The target is the N-terminal region of a bifunctional DNA primase/polymerase from Streptomyces.

Target sequence: MPPGSIEVRTVAAGGWWDAVRAPLDLGVQALWHLGDDSGAVIRDGFGGRLYWMVPPGSAAGWDMPLVRVLGRGSHVVVPPVHRVMGPGLCWQIPPTREREWTDPSRLRAALRTALLSEASRTA

Starting nanobody, numbered sequentially along the chain: EVQLVESGGGLVQAGESLRLSCAASGSISFYWLVGWYRQPPGKQREGVAAIFNGGITVYAESVKGRFAISKANAKNTVYLQMNSLRPEDTAVYYCKVRSAHGSYWGQGTQVTVSS

Predicted structure:
């Protein structure tokens, strides 16, 4: 049995949090716009994705390209709490007692700004 | 915990170039963000350029094509090459690094661009 510190876990979304998934490139743009206001973020380095934790149901109805909301019925693979580096799955920003969720309005705005910036760069 | 010291600021004419350096007291390879911010006179601090983990770079729209961020991990140093400077680039420029444990800022270096 591997030690618990190296185990990843599959967690059902929709209980304590929903996840907002974005491609890594778009997601780091959003991180930049959020600055120090981001809550917990999972990085899937092999899949090239970032996942934000938000309050359950708070991102319902979001309709943004490349952004997917994972709520009830979805599962998210969560790294061990102290895995903050690595080529694969890790915490880009680990959860803390003071901040686990990202404010949904701030996250939506940051992702929209990142999407507009990507469109301008490719034009 | 880590200390950052900026250098390379000064007074220049519009159209000239400057190269800013940020020396870190420890390794910068562990930070998932290394970057530059600036505070223009009477305005809030704003992002200028950053390198995220995986090598992804971001730039403010106002500096794209004129500024270039780079880092030398072996020297624990972050650089900002600023070309074609404009009076609106006048600001105190700050170096920043961020990890899982928080953000660390330098004390800033003044850049003044005269018309």
């Amino acid at each position: 049995m591997p030690p618990g510190s190296i185990e990843v876990r599959t967690v059902a979304a929709g209980g304590w949090w929903d996840a907002v998934r974005a491609p890594l490139d778009l997601g780091v743009q959003a991180l930049w716009h959020l600055g120090d206001d981001s809550g917990a973020v999972i990085r899937d380095g092999f899949g090239g994705r970032l996942y934000w934790m938000v309050p359950p149901g708070s991102a319902a109805g979001w309709d943004m390209p490349l952004v997917r909301v994972l709520g009830r019925g979805s599962h998210v693979v969560v790294p061990p709490v102290h895995r903050v580096m690595g080529p694969g799955l890790c915490w880009q920003i680990p959860p803390t007692r003071e901040r686990e969720w990202t404010d949904p309005s701030r996250l939506r705005a940051a992702l929209r700004t990142a999407l507009l910036s990507e469109a301008s760069r490719t034009a | 915990e880590v200390q950052l010291v900026e250098s390379g600021g000064g007074l220049v004419q519009a159209g000239e170039s400057l190269r800013l350096s940020c020396a870190a007291s420890g390794s910068i390879s562990f930070y998932w963000l290394v970057g530059w911010y600036r505070q223009p006179p009477g305005k809030q601090r704003e992002g200028v350029a950053a390198i995220f983990n995986g090598g992804i770079t971001v730039y403010a729209e106002s500096v794209k094509g004129r500024f270039a961020i780079s880092k030398a991990n072996a020297k624990n140093t972050v650089y900002l090459q600023m070309n074609s400077l404009r009076p609106e680039d006048t600001a105190v420029y700050y170096c920043k690094v961020r990890s899982a444990h928080g953000s660390y800022w330098g004390q800033g270096t003044q850049v003044t661009v005269s018309s």

All structures and outcomes described here come from calculation, with no affinity measured.

## Design 1: F52Y, R98Y, S103K

With F52Y, R98Y and S103K, predicted binding is much weaker than for the starting nanobody. Originally, binder Phe52 in CDR2 rests against target Val28, Leu31 and Trp32. In CDR3, Arg98 hydrogen-bonds to the backbone of target Gly35, and both Arg98 and Ser103 engage target Asp36. The variant has no reliable placement, so the effects cannot be separated.

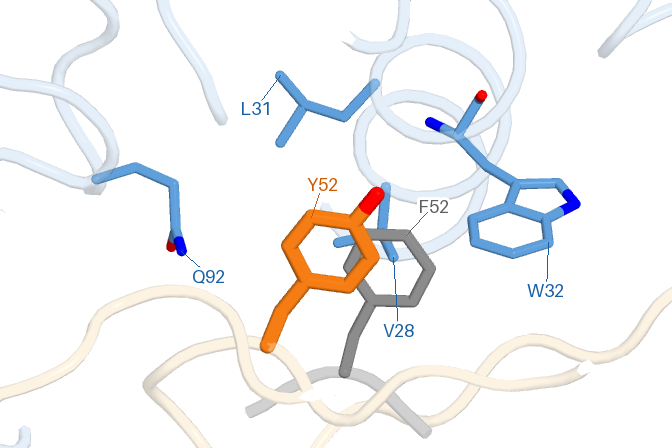
F52Y beside target Val28, Leu31, Trp32 and Gln92, with the old side chain gray, the new one orange and target residues blue. In every panel, a dashed line is a polar contact in that particular model; the text counts only contacts that most of the models share.

## Design 2: W32S, R98G

The calculation strongly disfavors W32S with R98G. Binder Trp32 in CDR1 normally lies against target Gln92 and Ile93 and hydrogen-bonds to the Gln92 backbone. Serine cannot fill that space, while glycine removes the salt bridge to target Asp36. Either loss could explain why no dependable complex emerges.

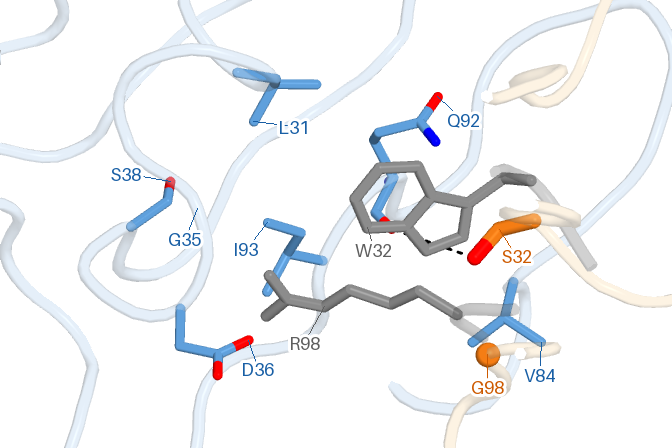
W32S and R98G near target Gly35, Asp36, Gln92 and Ile93.

## Design 3: F52Y, Y59L, A100D

F52Y, Y59L and A100D make predicted binding far weaker. Binder Tyr59 has no persistent contact to lose, but Ala100 in CDR3 meets target Val84 and Pro94, a nonpolar surface probably unsuited to aspartate. The pose is unresolved, and the hydroxyl added at binder position 52 may also contribute.

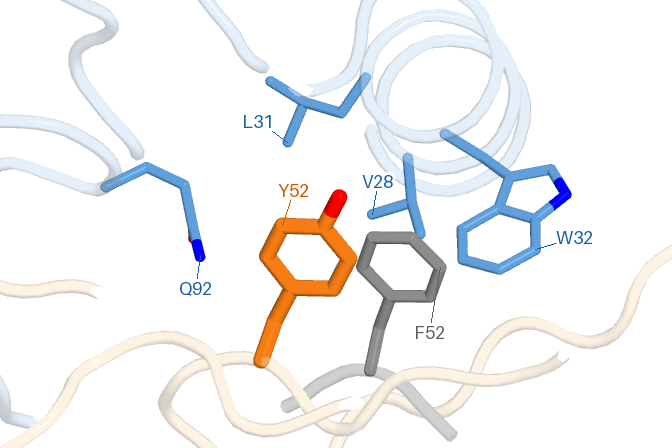
F52Y with target Val28, Leu31, Trp32 and Gln92.

## Design 4: I56G, S103R

Together, I56G and S103R are heavily disfavored by the calculation. Binder Arg103 replaces a hydrogen bond to target Asp36 with a salt bridge, but Gly56 gives up isoleucine's contacts with target Leu24 and Val28. Other contacts rearrange, and binder Trp32 loses its hydrogen bond to target Gln92. The new charge pair apparently cannot compensate.

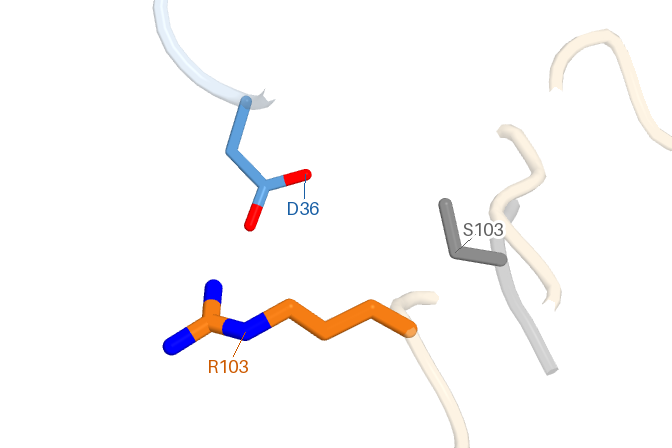
S103R next to target Asp36.

## Design 5: F52H, Y59G

F52H with Y59G leaves predicted binding about the same, and neither is kept. Binder His52 retains target Val28 and trades the Leu31 and Trp32 contacts for a hydrogen bond to Gln92, while Gly59 grazes target Trp32. Binder residues 56 and 58 gain contacts, perhaps offsetting the loss of Asn53's hydrogen bond and Arg98's salt bridge.

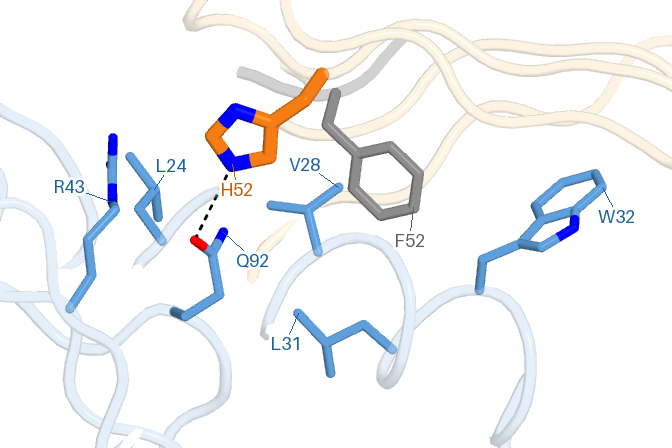
F52H among target Val28, Leu31, Trp32 and Gln92.

## Design 6: N53D, Y59Q, H101Y

Predicted binding is stronger with N53D, Y59Q and H101Y, and this becomes the working design. At binder position 53, a hydrogen bond to target Gln92 gives way to a slight contact with Arg43, whose charge complements aspartate. Tyr101 reaches target Val84, where histidine made no lasting contact, and position 59 stays uninvolved. Charge pairing and added nonpolar contact are both plausible contributors.

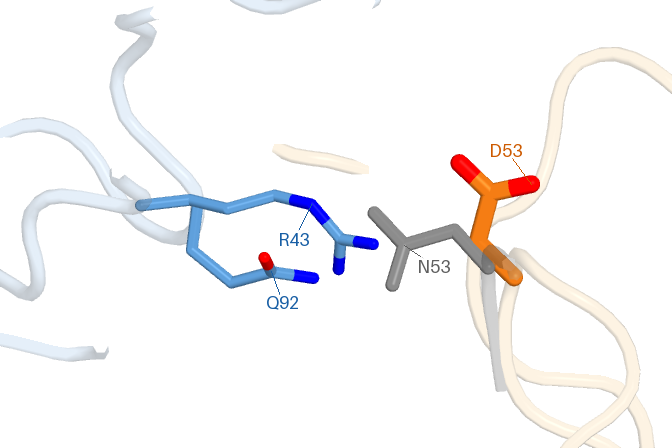
N53D near target Arg43 and Gln92.

## Design 7: A50L, D53V, I56L

Against the new working design, A50L, D53V and I56L are sharply disfavored by the calculation. Binder Ala50 adjoins target Trp32 and Ile56 adjoins target Val28, so a larger or differently branched side chain may fit poorly. Val53 also removes the charge near target Arg43. Without a credible pose, these explanations remain tentative.

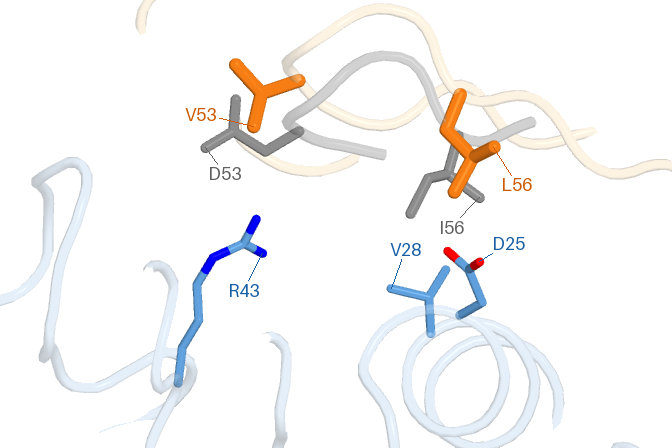
I56L and D53V, overlaid on the earlier design's pose, with target Asp25, Val28 and Arg43.

## Design 8: W32Q, A50K

W32Q and A50K give much weaker predicted binding. Glutamine lacks the broad ring with which binder Trp32 covers target Leu31, Gln92 and Ile93, and Lys50 puts a long, charged chain where alanine meets target Trp32. Both could disrupt nonpolar packing, although the variant cannot be placed with confidence.

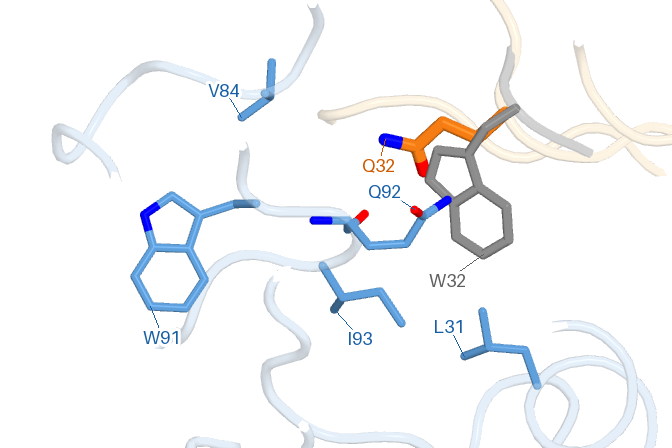
W32Q, superimposed on the earlier design's pose, with target Leu31, Gln92 and Ile93.

## Design 9: V58L, R98H

The calculation is essentially indifferent to V58L with R98H, so the working design stands. Binder Leu58 keeps target Trp32 and adds Gln29. His98 makes a hydrogen bond to target Asp36 in place of arginine's salt bridge and its bond to Gly35. Arginine thus appears replaceable, at least in this pairing.

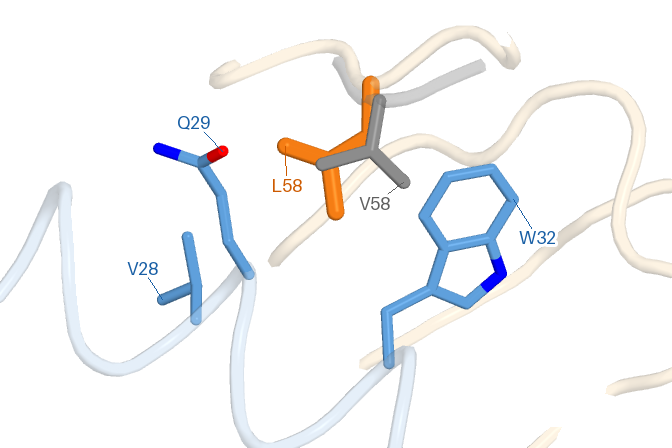
V58L beside target Val28, Gln29 and Trp32.

## Design 10: I56L, A100L

Predicted binding becomes far weaker with I56L and A100L, and no convincing pose is found. Both substitutions preserve nonpolar character, which points toward shape as the problem. Leucine may overfill binder Ala100's site at target Val84 and Pro94, or fit target Val28 less well than isoleucine.

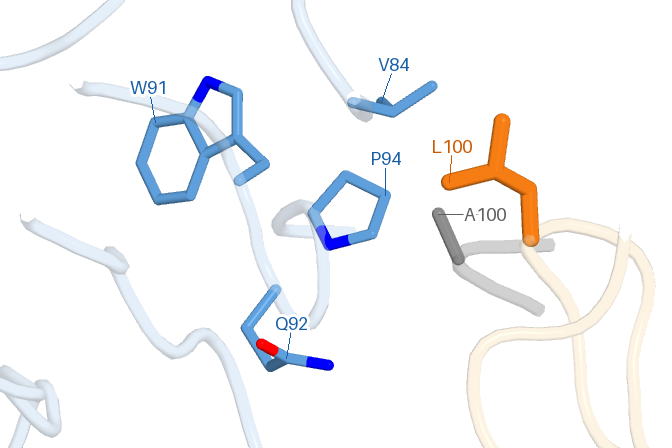
A100L with target Val84, Trp91, Gln92 and Pro94.

## Design 11: F30N, A100D

The combination of F30N and A100D is strongly disfavored by the calculation. Binder Phe30 in CDR1 contacts target Met85, close to Ala100's partner Val84. Polar replacements at both positions probably suit this hydrophobic loop surface poorly, though the uncertain pose cannot confirm it.

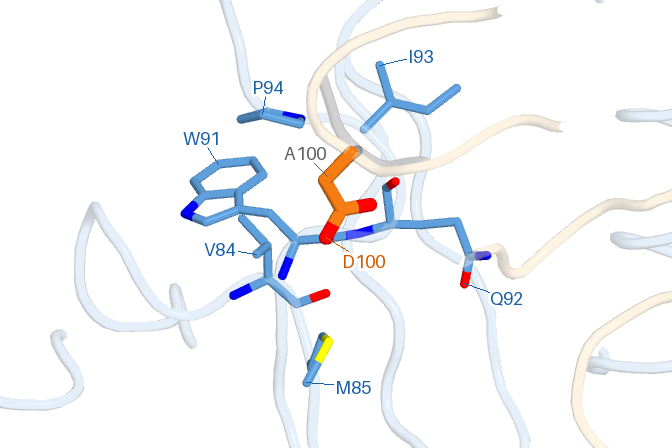
A100D, laid over the earlier design's pose, near target Val84, Met85 and Pro94.

## Design 12: F30W, D53E

F30W and D53E produce no clear change in predicted binding and are not retained. Binder Trp30 meets target Met85 as phenylalanine does, and Glu53 brushes target Gln92 as well as Arg43. Preserving an aromatic ring and a negative charge seems to suffice, with no evident benefit from extra size.

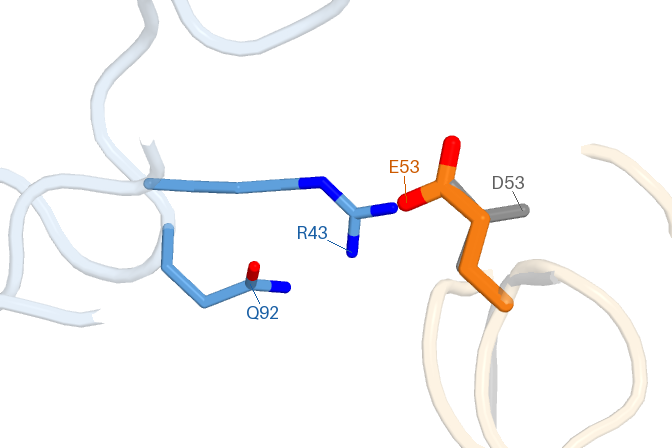
D53E alongside target Arg43 and Gln92.

## Design 13: F30Y, I56P, A100I

With F30Y, I56P and A100I, predicted binding is again much weaker, and the placement is unreliable. Binder Tyr30 keeps a ring available for target Met85. Likelier causes are Pro56, which constrains the CDR2 backbone near target Val28, and Ile100, which adds bulk at target Val84 and Pro94.

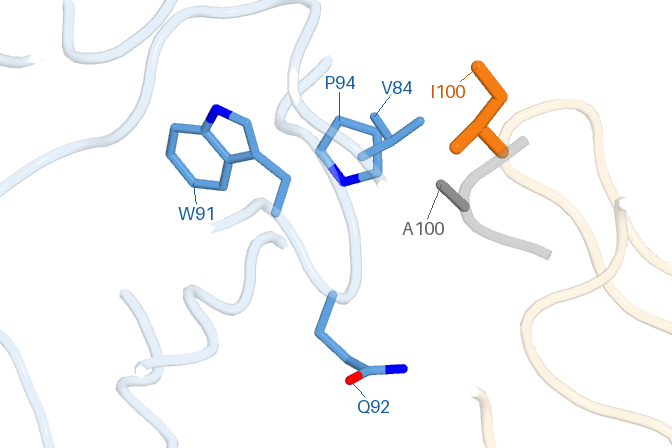
A100I with target Val84, Trp91, Gln92 and Pro94.

## Design 14: G54N, I56V

G54N with I56V is favored by the calculation, and both enter the working design. Binder Asn54 hydrogen-bonds to target Asp25, where glycine had no stable contact. Val56 keeps isoleucine's β-branching and its contact with target Val28, and also meets Asp25. A better fit to this helix may outweigh the contacts lost between binder Tyr37 and target Trp32, and binder Phe52 and target Leu31.

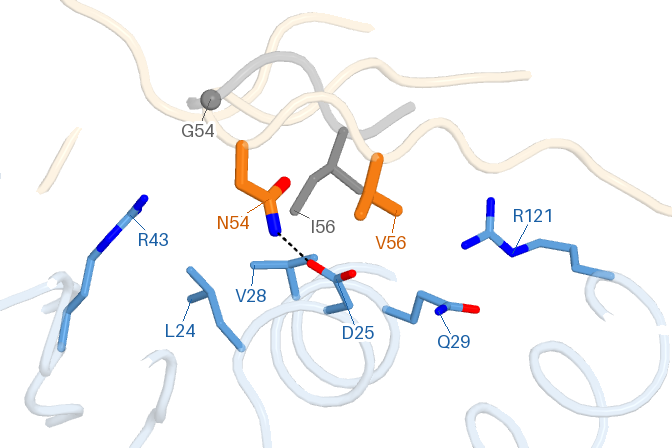
I56V and G54N near target Leu24, Asp25, Val28 and Gln29.

## Design 15: L33E, T57Q

L33E and T57Q yield stronger predicted binding and are carried forward. Binder Glu33, like leucine, only skims target Trp32, and Gln57 loses threonine's faint contact with target Arg121. Elsewhere, binder Ala50 gains contact with target Trp32, while Arg98 loses its salt bridge to target Asp36. These contacts do not readily explain the gain.

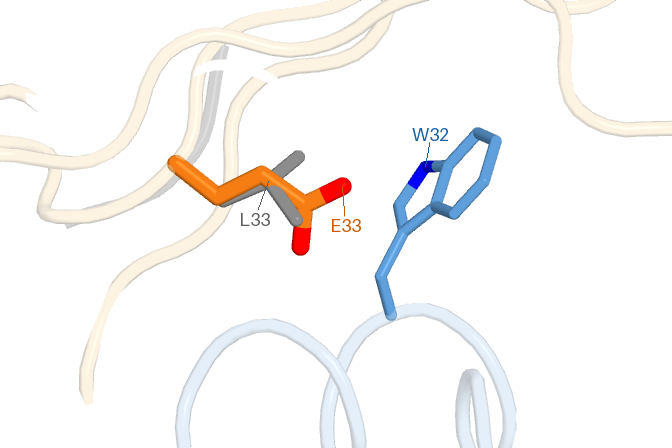
L33E next to target Trp32.

## Design 16: F52M, R98N

F52M with R98N makes predicted binding much weaker, leaving the working design unchanged. Binder Met52 still contacts target Val28 and Trp32, and Asp53 gains a hydrogen bond to target Gln92. Asn98, however, loses arginine's bond to the target Gly35 backbone and finds no replacement. Detachment from that loop may be responsible, as may the loss of phenylalanine's rigid ring.

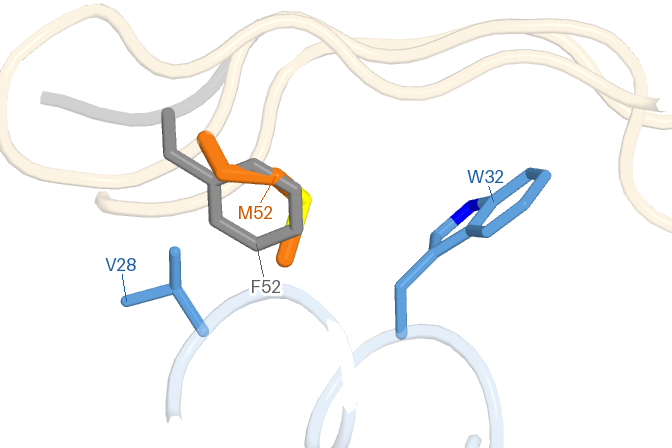
F52M against target Val28 and Trp32.

## What the predictions favor

The best design overall is design 15, which carries L33E, N53D, G54N, I56V, T57Q, Y59Q and H101Y. It has a confidently modelled interface and far stronger predicted binding than the start.

Final sequence: EVQLVESGGGLVQAGESLRLSCAASGSISFYWEVGWYRQPPGKQREGVAAIFDNGVQVQAESVKGRFAISKANAKNTVYLQMNSLRPEDTAVYYCKVRSAYGSYWGQGTQVTVSS

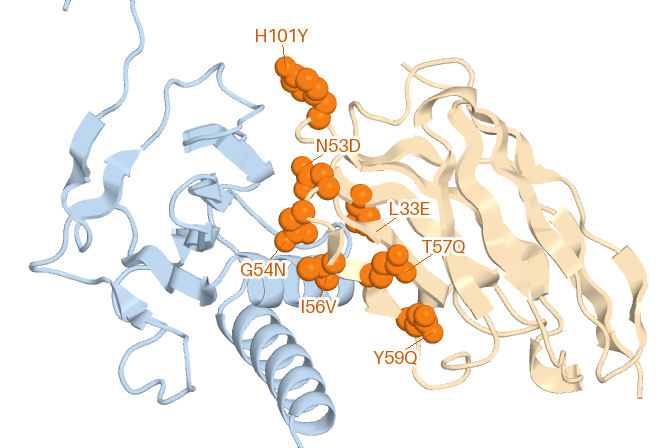
The final complex, with the target pale blue, the binder pale orange and side chains that differ from the start as orange spheres.

Because every variant combines substitutions, preferences at single positions are inferences. The predictions favor nonpolar coverage of the target's helical face at Val28 and Trp32, supplied by binder Ala50, Phe52, Val56 and Val58. Histidine at 52 and leucine at 58 appear tolerated. Binder Trp32 covers target Leu31, Gln92 and Ile93 and bonds to the Gln92 backbone. The target's Val84, Met85 and Pro94 suit aromatic residues at binder positions 30 and 101, with a small alanine at 100.

Polar contacts complete the modelled interface. Binder Asp53 forms a salt bridge with target Arg43, Asn54 bonds to target Asp25, and Tyr37 bonds to target Trp32. Binder Arg98 and Ser103 hold target Gly35 and Asp36, respectively, through hydrogen bonds, and a salt bridge there appears dispensable.

The predictions argue against replacing binder Trp32 with smaller polar residues, enlarging Ala50, or adding bulk or charge at 100. Glycine, leucine and proline at 56, tyrosine and methionine at 52, and tyrosine, glycine and asparagine at 98 likewise occur only in strongly disfavored designs.